Our target is MntR from Desulfobacterales, a transcriptional regulator of a family known for sensing manganese.

Here is the target sequence: MQGLSENLENYLETILELQRENTVARVKDIAEKIGVLSGTVTSALRTLSEKGLVNYKPYSFITLTPEGERIAMEVLRRHHVIKDFLHCVLLLDEDRAEENACRMEHAMDKVAINRLVQFIDYVHQCPRAGEDWIANFNTFFSRNRIVESNCPDCLDKCMTRYSRKRTASDDTDISS

We start from this 63-residue minibinder: NPLTEKEQAIIEMIEHAYKIAVDNAARAIEEFKAGEISRAELIRRLRRAARKFGENVEEALSQ

Computed backbone of the complex, before any changes:
């Protein structure tokens, strides 16, 4: 029913990653990067070719069709968003963040993972929750409590934007 | 005279090698403009894209 399994998505992402490393993908390069036998790779490439996602011909490089590239880019973007969340927000080291991003993508269905990615994007873009909120969370995580000075500083930034009117009023009282 | 099947495949491989080199260079430039990578990293990526293009072309020609 779904168009593409997680395993087949991994092949598309791997081909795109090889291209971003300036490597024109071959069966051996894909097999080495995924960690499977070449026969497994050729079986997956035939399936992807039948779906119109890769160009797979004997004695040639493996390339992505336009639709294959679109899917690979979305898979790669999704992977990076989750990895960056694990690494930069949850403070996992880079290797652990990479491993767990892969695990989460395989464990969650596509609706759930897409909603998670949308939430992460929202947190980065929301003025009330953006970089200031993430930085405050990292301080909390490090100290296992909210640092009082962070709250006044964050509030001051908000009030500074609000109180930069042309009037000479020195009303600095903060209402929340 | 029309190209043989092998000549066409080699040309397609070279065209793909060119596309990935250009795409990678363009992406590095955009990341540098966005402040996501340093000037030194930009230069490294551009140099790598140029070098790998030559290597990919040679591989395609040596089939």
């Amino acid at each position: 029913m779904q168009g593409l399994s997680e395993n087949l998505e991994n092949y598309l992402e791997t081909i795109l990653e090889l291209q971003r490393e300036n490597t024109v993908a071959r069966v051996k390069d894909i097999a080495e990067k995924i960690g499977v036998l070449s026969g497994t790779v050729t079986s997956a490439l035939r399936t992807l070719s039948e779906k119109g996602l890769v160009n797979y011909k004997p004695y040639s490089f493996i390339t992505l069709t336009p639709e294959g590239e679109r899917i690979a880019m979305e898979v790669l973007r999704r992977h990076h968003v989750i990895k960056d969340f694990l690494h930069c927000v949850l403070l996992l080291d880079e290797d652990r963040a990479e491993e767990n991003a892969c695990r989460m993508e395989h464990a969650m269905d596509k609706v759930a993972i897409n909603r998670l990615v949308q939430f992460i994007d929202y947190v980065h873009q929301c003025p009330r929750a953006g970089e200031d909120w993430i930085a405050n969370f990292n301080t909390f995580f490090s100290r296992n409590r909210i640092v009082e000075s962070n709250c006044p500083d964050c509030l001051d930034k908000c009030m500074t934007r609000y109180s930069r009117k042309r009037t000479a009023s020195d009303d600095t009282d903060i209402s929340s | 005279n029309p190209l043989t099947e092998k000549e066409q495949a080699i040309i397609e491989m070279i065209e793909h090698a060119y596309k990935i080199a250009v795409d990678n260079a363009a992406r590095a430039i955009e990341e540098f403009k966005a402040g996501e990578i340093s000037r030194a990293e930009l230069i490294r990526r551009l140099r790598r894209a140029a070098r790998k293009f030559g290597e990919n072309v040679e591989e395609a020609l040596s089939q």

The site on MntR is a helix end, Gln19 to Asn22, together with loop residues including Thr23, Val24, Arg26, Phe61 and Thr63. The binder faces it with two helices. Every structure and binding effect we discuss is computed, not observed.

## Candidate 1

R27Y is predicted to make the binder bind worse. Its Arg27, on the first helix, lies against the target's Arg20, pairing like charges. Tyrosine keeps the packing, removes the repulsion and hydrogen-bonds to the target's Glu69. That sounds attractive, so the contacts leave the loss unexplained.

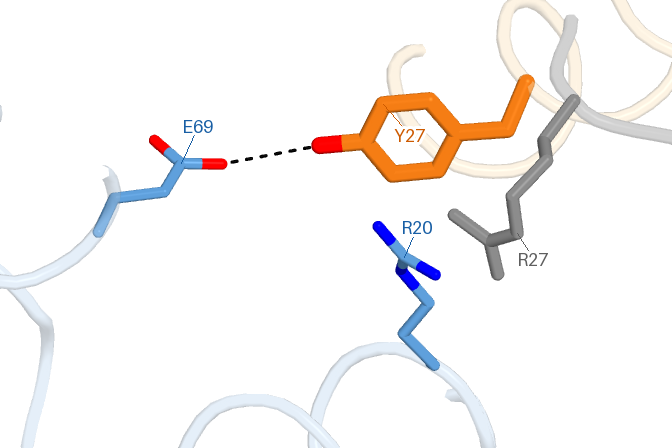
R27Y near the target's Arg20 and Glu69, with the old side chain gray, the new one orange and target residues blue. Here and below, any dashes link polar atoms that lie close in one sampled model; the description keeps to bonds found in a majority of the models.

## Candidate 2

I20L/N24Y, in the first helix, disfavors binding in the model. The binder's Asn24 hydrogen-bonds to the target's Gln19 backbone and Asn22; tyrosine only packs, against Glu21 and Asn22. Leucine also loses isoleucine's contact with Asn22. The missing bonds may matter, though new ones form elsewhere and we cannot separate the mutations.

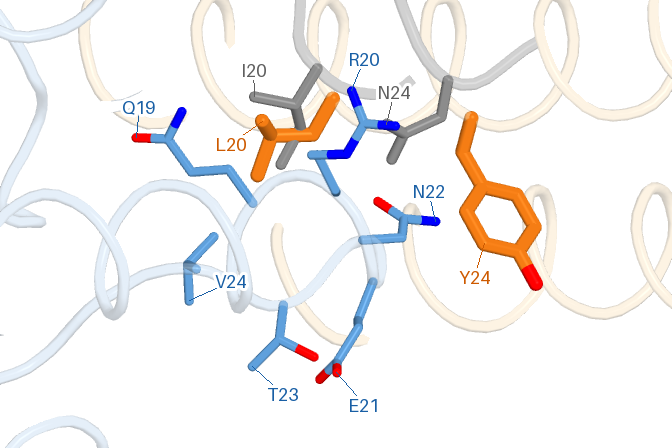
I20L/N24Y beside the target's Gln19 through Val24.

## Candidate 3

If we make H16R, binding is expected to improve. The binder's His16 rests on the target's Val24 and Thr63. Arginine keeps both, reaches Phe61 and hydrogen-bonds to Gln19, probably helped by its length and polar tip. This becomes the running best.

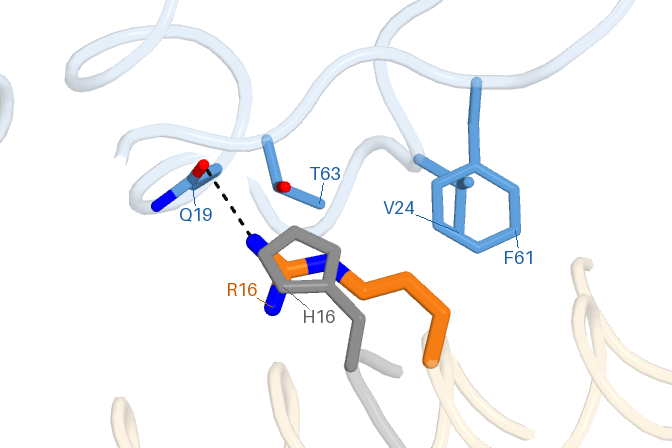
H16R among the target's Gln19, Val24, Phe61 and Thr63.

## Candidate 4

When K6R is applied, predicted binding weakens. Neither side chain at this early first-helix position makes steady contact with MntR, so the interface offers no explanation.

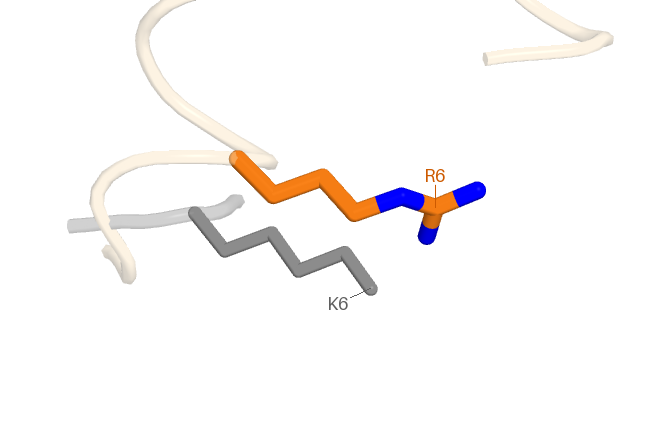
K6R, with no target residue close enough to draw.

## Candidate 5

K52I makes the binder bind far worse, by prediction. Its Lys52, on the second helix, lies against the target's Asn22. With isoleucine, the model cannot place the binder reliably. Perhaps a short, branched hydrocarbon suits this polar spot less than flexible lysine does.

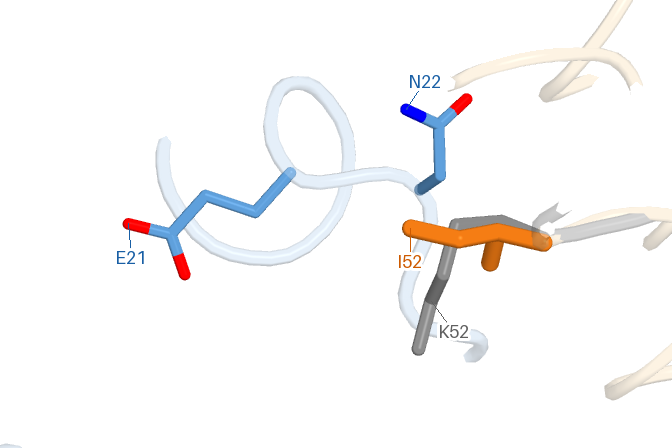
K52I laid onto the earlier pose, by the target's Glu21 and Asn22.

## Candidate 6

A17V/I20Q/A49L strongly disfavors modelled binding. The binder shifts: its Val17 meets the target's Phe61, its Gln20 trades Asn22 and Val24 for Thr23, and its Leu49 only grazes Thr23. The binder's Arg16 also loses its bond to Gln19. Added bulk or lost hydrophobic packing could be responsible.

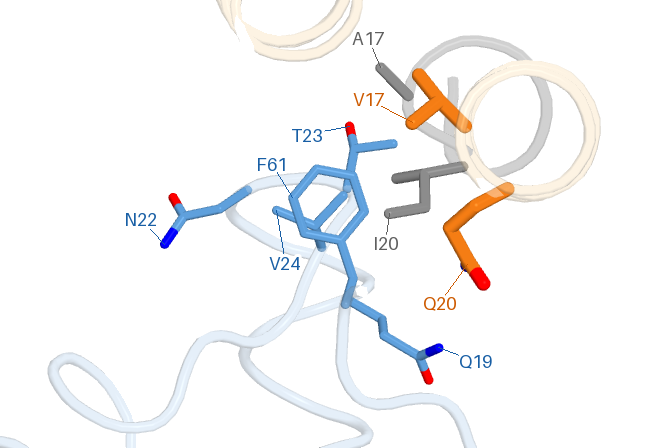
I20Q and A17V near the target's Gln19, Thr23, Val24 and Phe61.

## Candidate 7

With E12K/K52R, binding would probably be severely compromised. The binder's Glu12 only brushes the target's Phe61, while its Lys52 rests on Asn22. No trustworthy pose emerges, so we cannot tell whether the charge reversal or the larger arginine matters more.

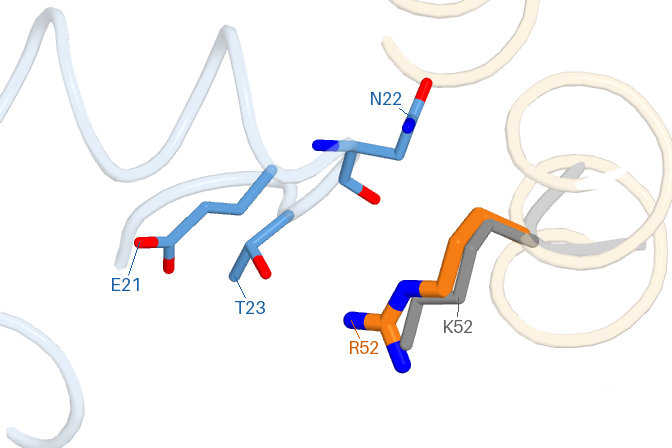
K52R laid onto the earlier pose, near the target's Glu21, Asn22 and Thr23.

## Candidate 8

When we apply P2E/R16Y, binding should strengthen. The binder's loop position 2 has no steady target contact either way. Tyrosine at 16 keeps arginine's bond to the target's Gln19 and its packing on Val24, Phe61 and Thr63. A rigid ring may fit that surface better, but this pair alone cannot show it. We carry both mutations forward.

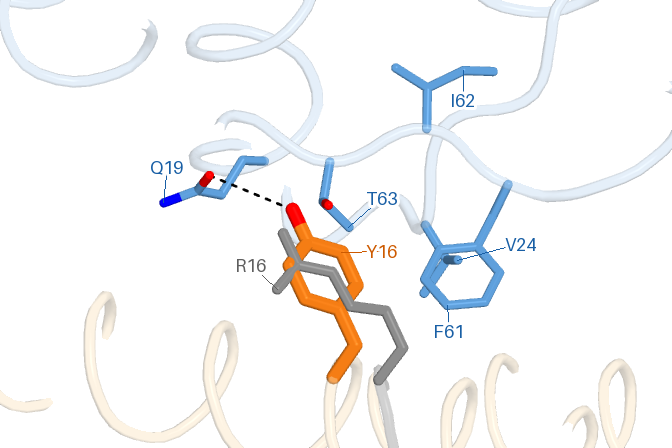
R16Y among the target's Gln19, Val24, Phe61 and Thr63.

## Candidate 9

I20L/K52S makes for a poorer predicted binder. Leucine again gives up the target's Asn22, here touching Val24, while serine still reaches Asn22. The binder's Glu59 gains a salt bridge to the target's Arg26, evidently not enough. Thinner packing around Asn22 is one possible cause.

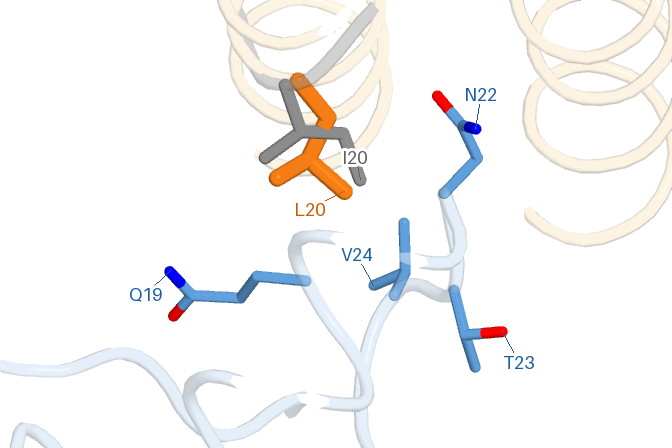
I20L near the target's Gln19, Asn22 and Val24, with the old binder laid onto the new pose.

## Candidate 10

Y16R, at the interface, strongly disfavors computed binding. Arginine touches the same target residues as tyrosine, although the binder's Asn56 loses Val24. Since Glu2 stays in the binder, this points to tyrosine as the source of candidate 8's gain.

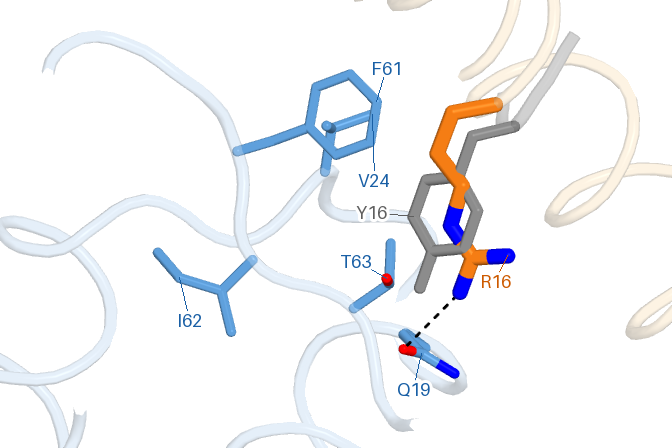
Y16R against the target's Gln19, Val24, Phe61 and Thr63.

## Candidate 11

If N56V were made, binding would probably suffer. The binder's Asn56, on the second helix, hydrogen-bonds to the target's Asn22 backbone and touches Val24. Valine cannot make that bond and meets Phe61 instead. The pose shifts, the binder's Tyr16 leaves Val24 and its Asn24 loses a bond to Asn22, losses that the new contacts apparently fail to repay.

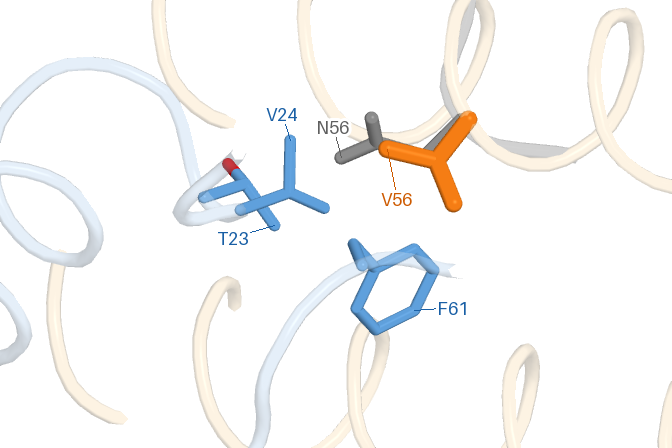
N56V near the target's Thr23, Val24 and Phe61, with the old binder laid onto the new pose.

## Candidate 12

When K6R/Y16R/N56V is applied, the hold on the target should strengthen. Yet each mutation lost when tried alone. In a shifted pose, the binder's Val56 packs on the target's Thr23, Val24 and Phe61. Its Arg16 leaves tyrosine's place by Gln19 to touch Asn55 and hydrogen-bond to Thr63, while its Arg6 has no steady partner.

The binder's Arg48 also gains a bond to Asn22, and its Glu59 a salt bridge to Arg26. Flexible arginine may let valine settle onto the hydrophobic patch, but the credit belongs to the combination, our new running best.

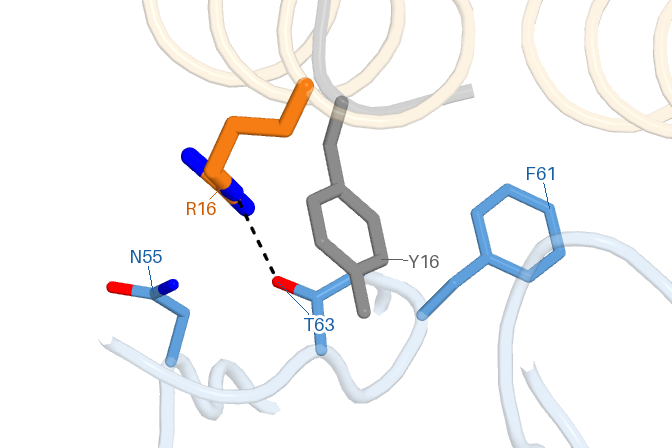
Y16R near the target's Asn55, Phe61 and Thr63, with the old binder laid onto the new pose.

## Candidate 13

E5K/K52Q/F53M is expected to make the binder bind worse. Its position 5 stays clear of the target, glutamine still meets Asn22, and methionine, like phenylalanine, only skims Thr23. The binder's Ala60 loses the target's Phe61. Losing lysine's charge or phenylalanine's support within the binder might contribute.

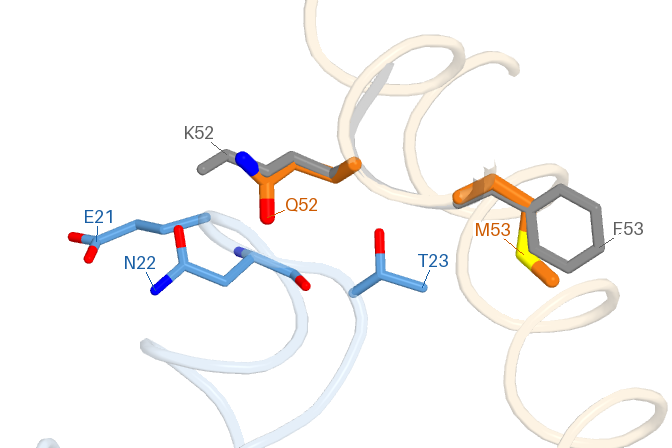
K52Q and F53M near the target's Glu21, Asn22 and Thr23, with the old binder laid onto the new pose.

## Candidate 14

M13F/A17M/R48F heavily disfavors predicted binding. The binder's Phe13 keeps methionine's contact with the target's Phe61, and its Met17 makes only glancing contacts. Its Arg48 had hydrogen-bonded to the target's Glu21 backbone and Asn22, where phenylalanine merely packs on Asn22. Losing that polar anchor is a plausible cause, though not an isolated one.

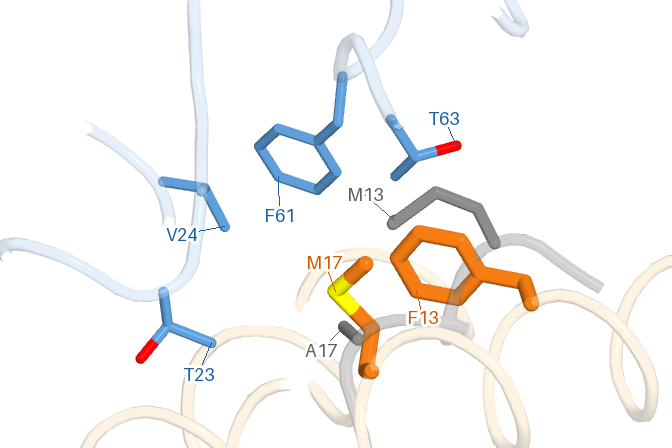
M13F and A17M near the target's Thr23, Val24, Phe61 and Thr63.

## Candidate 15

If we make R6S/R27D/K52Y, binding is likely to be badly compromised. The binder's Arg6 had no steady partner, and aspartate at 27 might have complemented the target's Arg20. But no dependable pose results. Replacing the binder's Lys52 beside Asn22 is a suspect, given candidate 5.

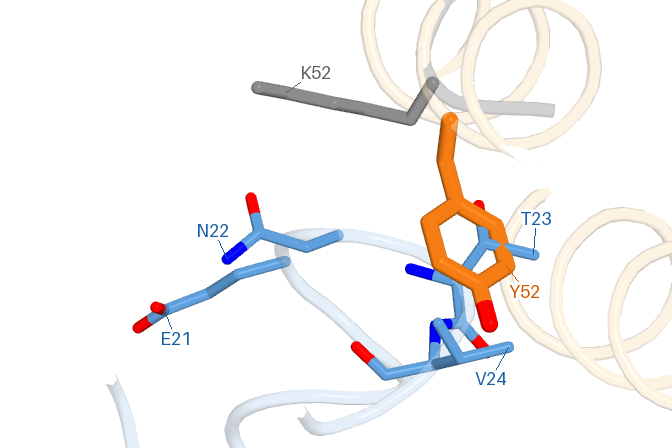
K52Y laid onto the earlier pose, near the target's Glu21 through Val24.

## Candidate 16

With E5Q/K52R/E59Q applied, modelled binding weakens sharply. The binder's position 5 remains out of contact. Its Arg52 gains a hydrogen bond to the target's Asn22 while its Arg48 loses one, so the arginines may compete. Neutral Gln59 reduces the salt bridge with the target's Arg26 to a hydrogen bond and leaves Phe61.

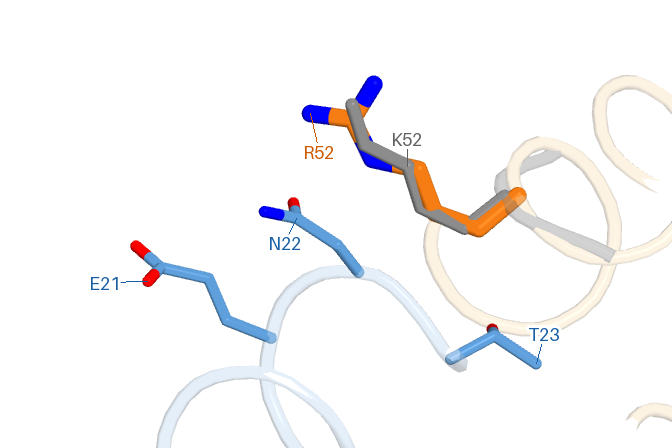
K52R beside the target's Glu21, Asn22 and Thr23.

## Candidate 17

R6A/R16Y/A60F makes the binder bind much worse in the prediction. Its position 6 still has no steady contact. Its Tyr16 bonds to the target's Gln19 rather than Thr63, and its Phe60 meets the target's Tyr59, where alanine met Phe61. The binder's Val56 loses Thr23 and Phe61, suggesting that one or both rings disturb its seating.

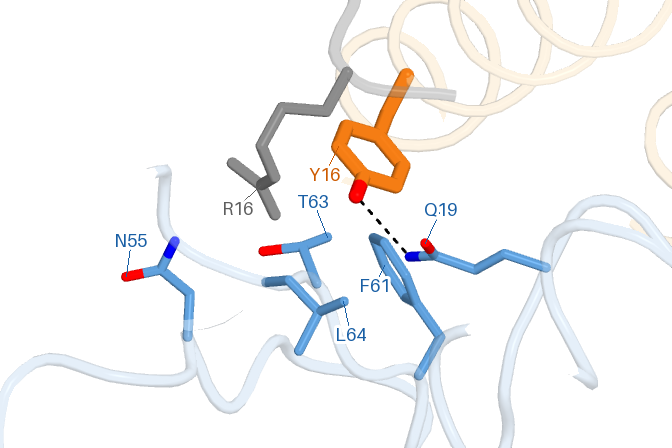
R16Y near the target's Gln19, Asn55, Phe61 and Thr63.

## Candidate 18

N24E, within the binding region, strongly disfavors computed binding and leaves the pose uncertain. The binder's Asn24 hydrogen-bonds to the target's Gln19 backbone and packs on Arg20. Glutamate is longer and cannot donate a hydrogen bond, which may remove an anchor at this helix end.

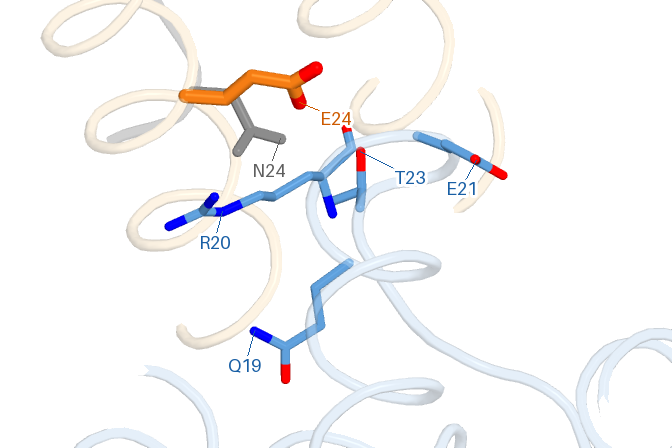
N24E laid onto the earlier pose, near the target's Gln19, Arg20, Glu21 and Thr23.

## What the target wants

The overall best is candidate 12, carrying P2E/K6R/H16R/N56V. It is predicted to bind far better than the start, with a confidently modelled interface.

Here is its sequence: NELTEREQAIIEMIERAYKIAVDNAARAIEEFKAGEISRAELIRRLRRAARKFGEVVEEALSQ

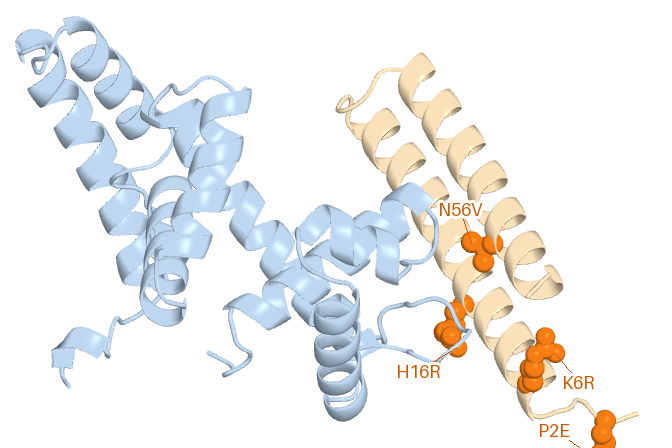
The final complex, with the target pale blue, the binder pale orange and side chains that differ from the start as orange spheres.

At the target's helix end, the predictions favor polar partners from the binder: Asn24 for the Gln19 backbone, Arg48 for the Glu21 backbone and Asn22, and Lys52 alongside Asn22. Every candidate replacing one of these fares worse, though only positions 24 and 52 are tested alone.

On the target's loops, they favor modest hydrophobic side chains: the binder's Ile20 against Thr23 and Thr63, Val56 across Thr23, Val24 and Phe61, and Met13 and Ala60 on Phe61. Its acidic Glu59 answers the target's Arg26. Position 16 needs a large side chain that can hydrogen-bond, with tyrosine preferred alongside Asn56 and arginine in the combination with Val56 and Arg6.

The predictions argue against replacing polar anchors with rings or branched hydrocarbons, and against assuming that like charges, as at the binder's Arg27, must be removed. They also caution against judging a mutation apart from its neighbors.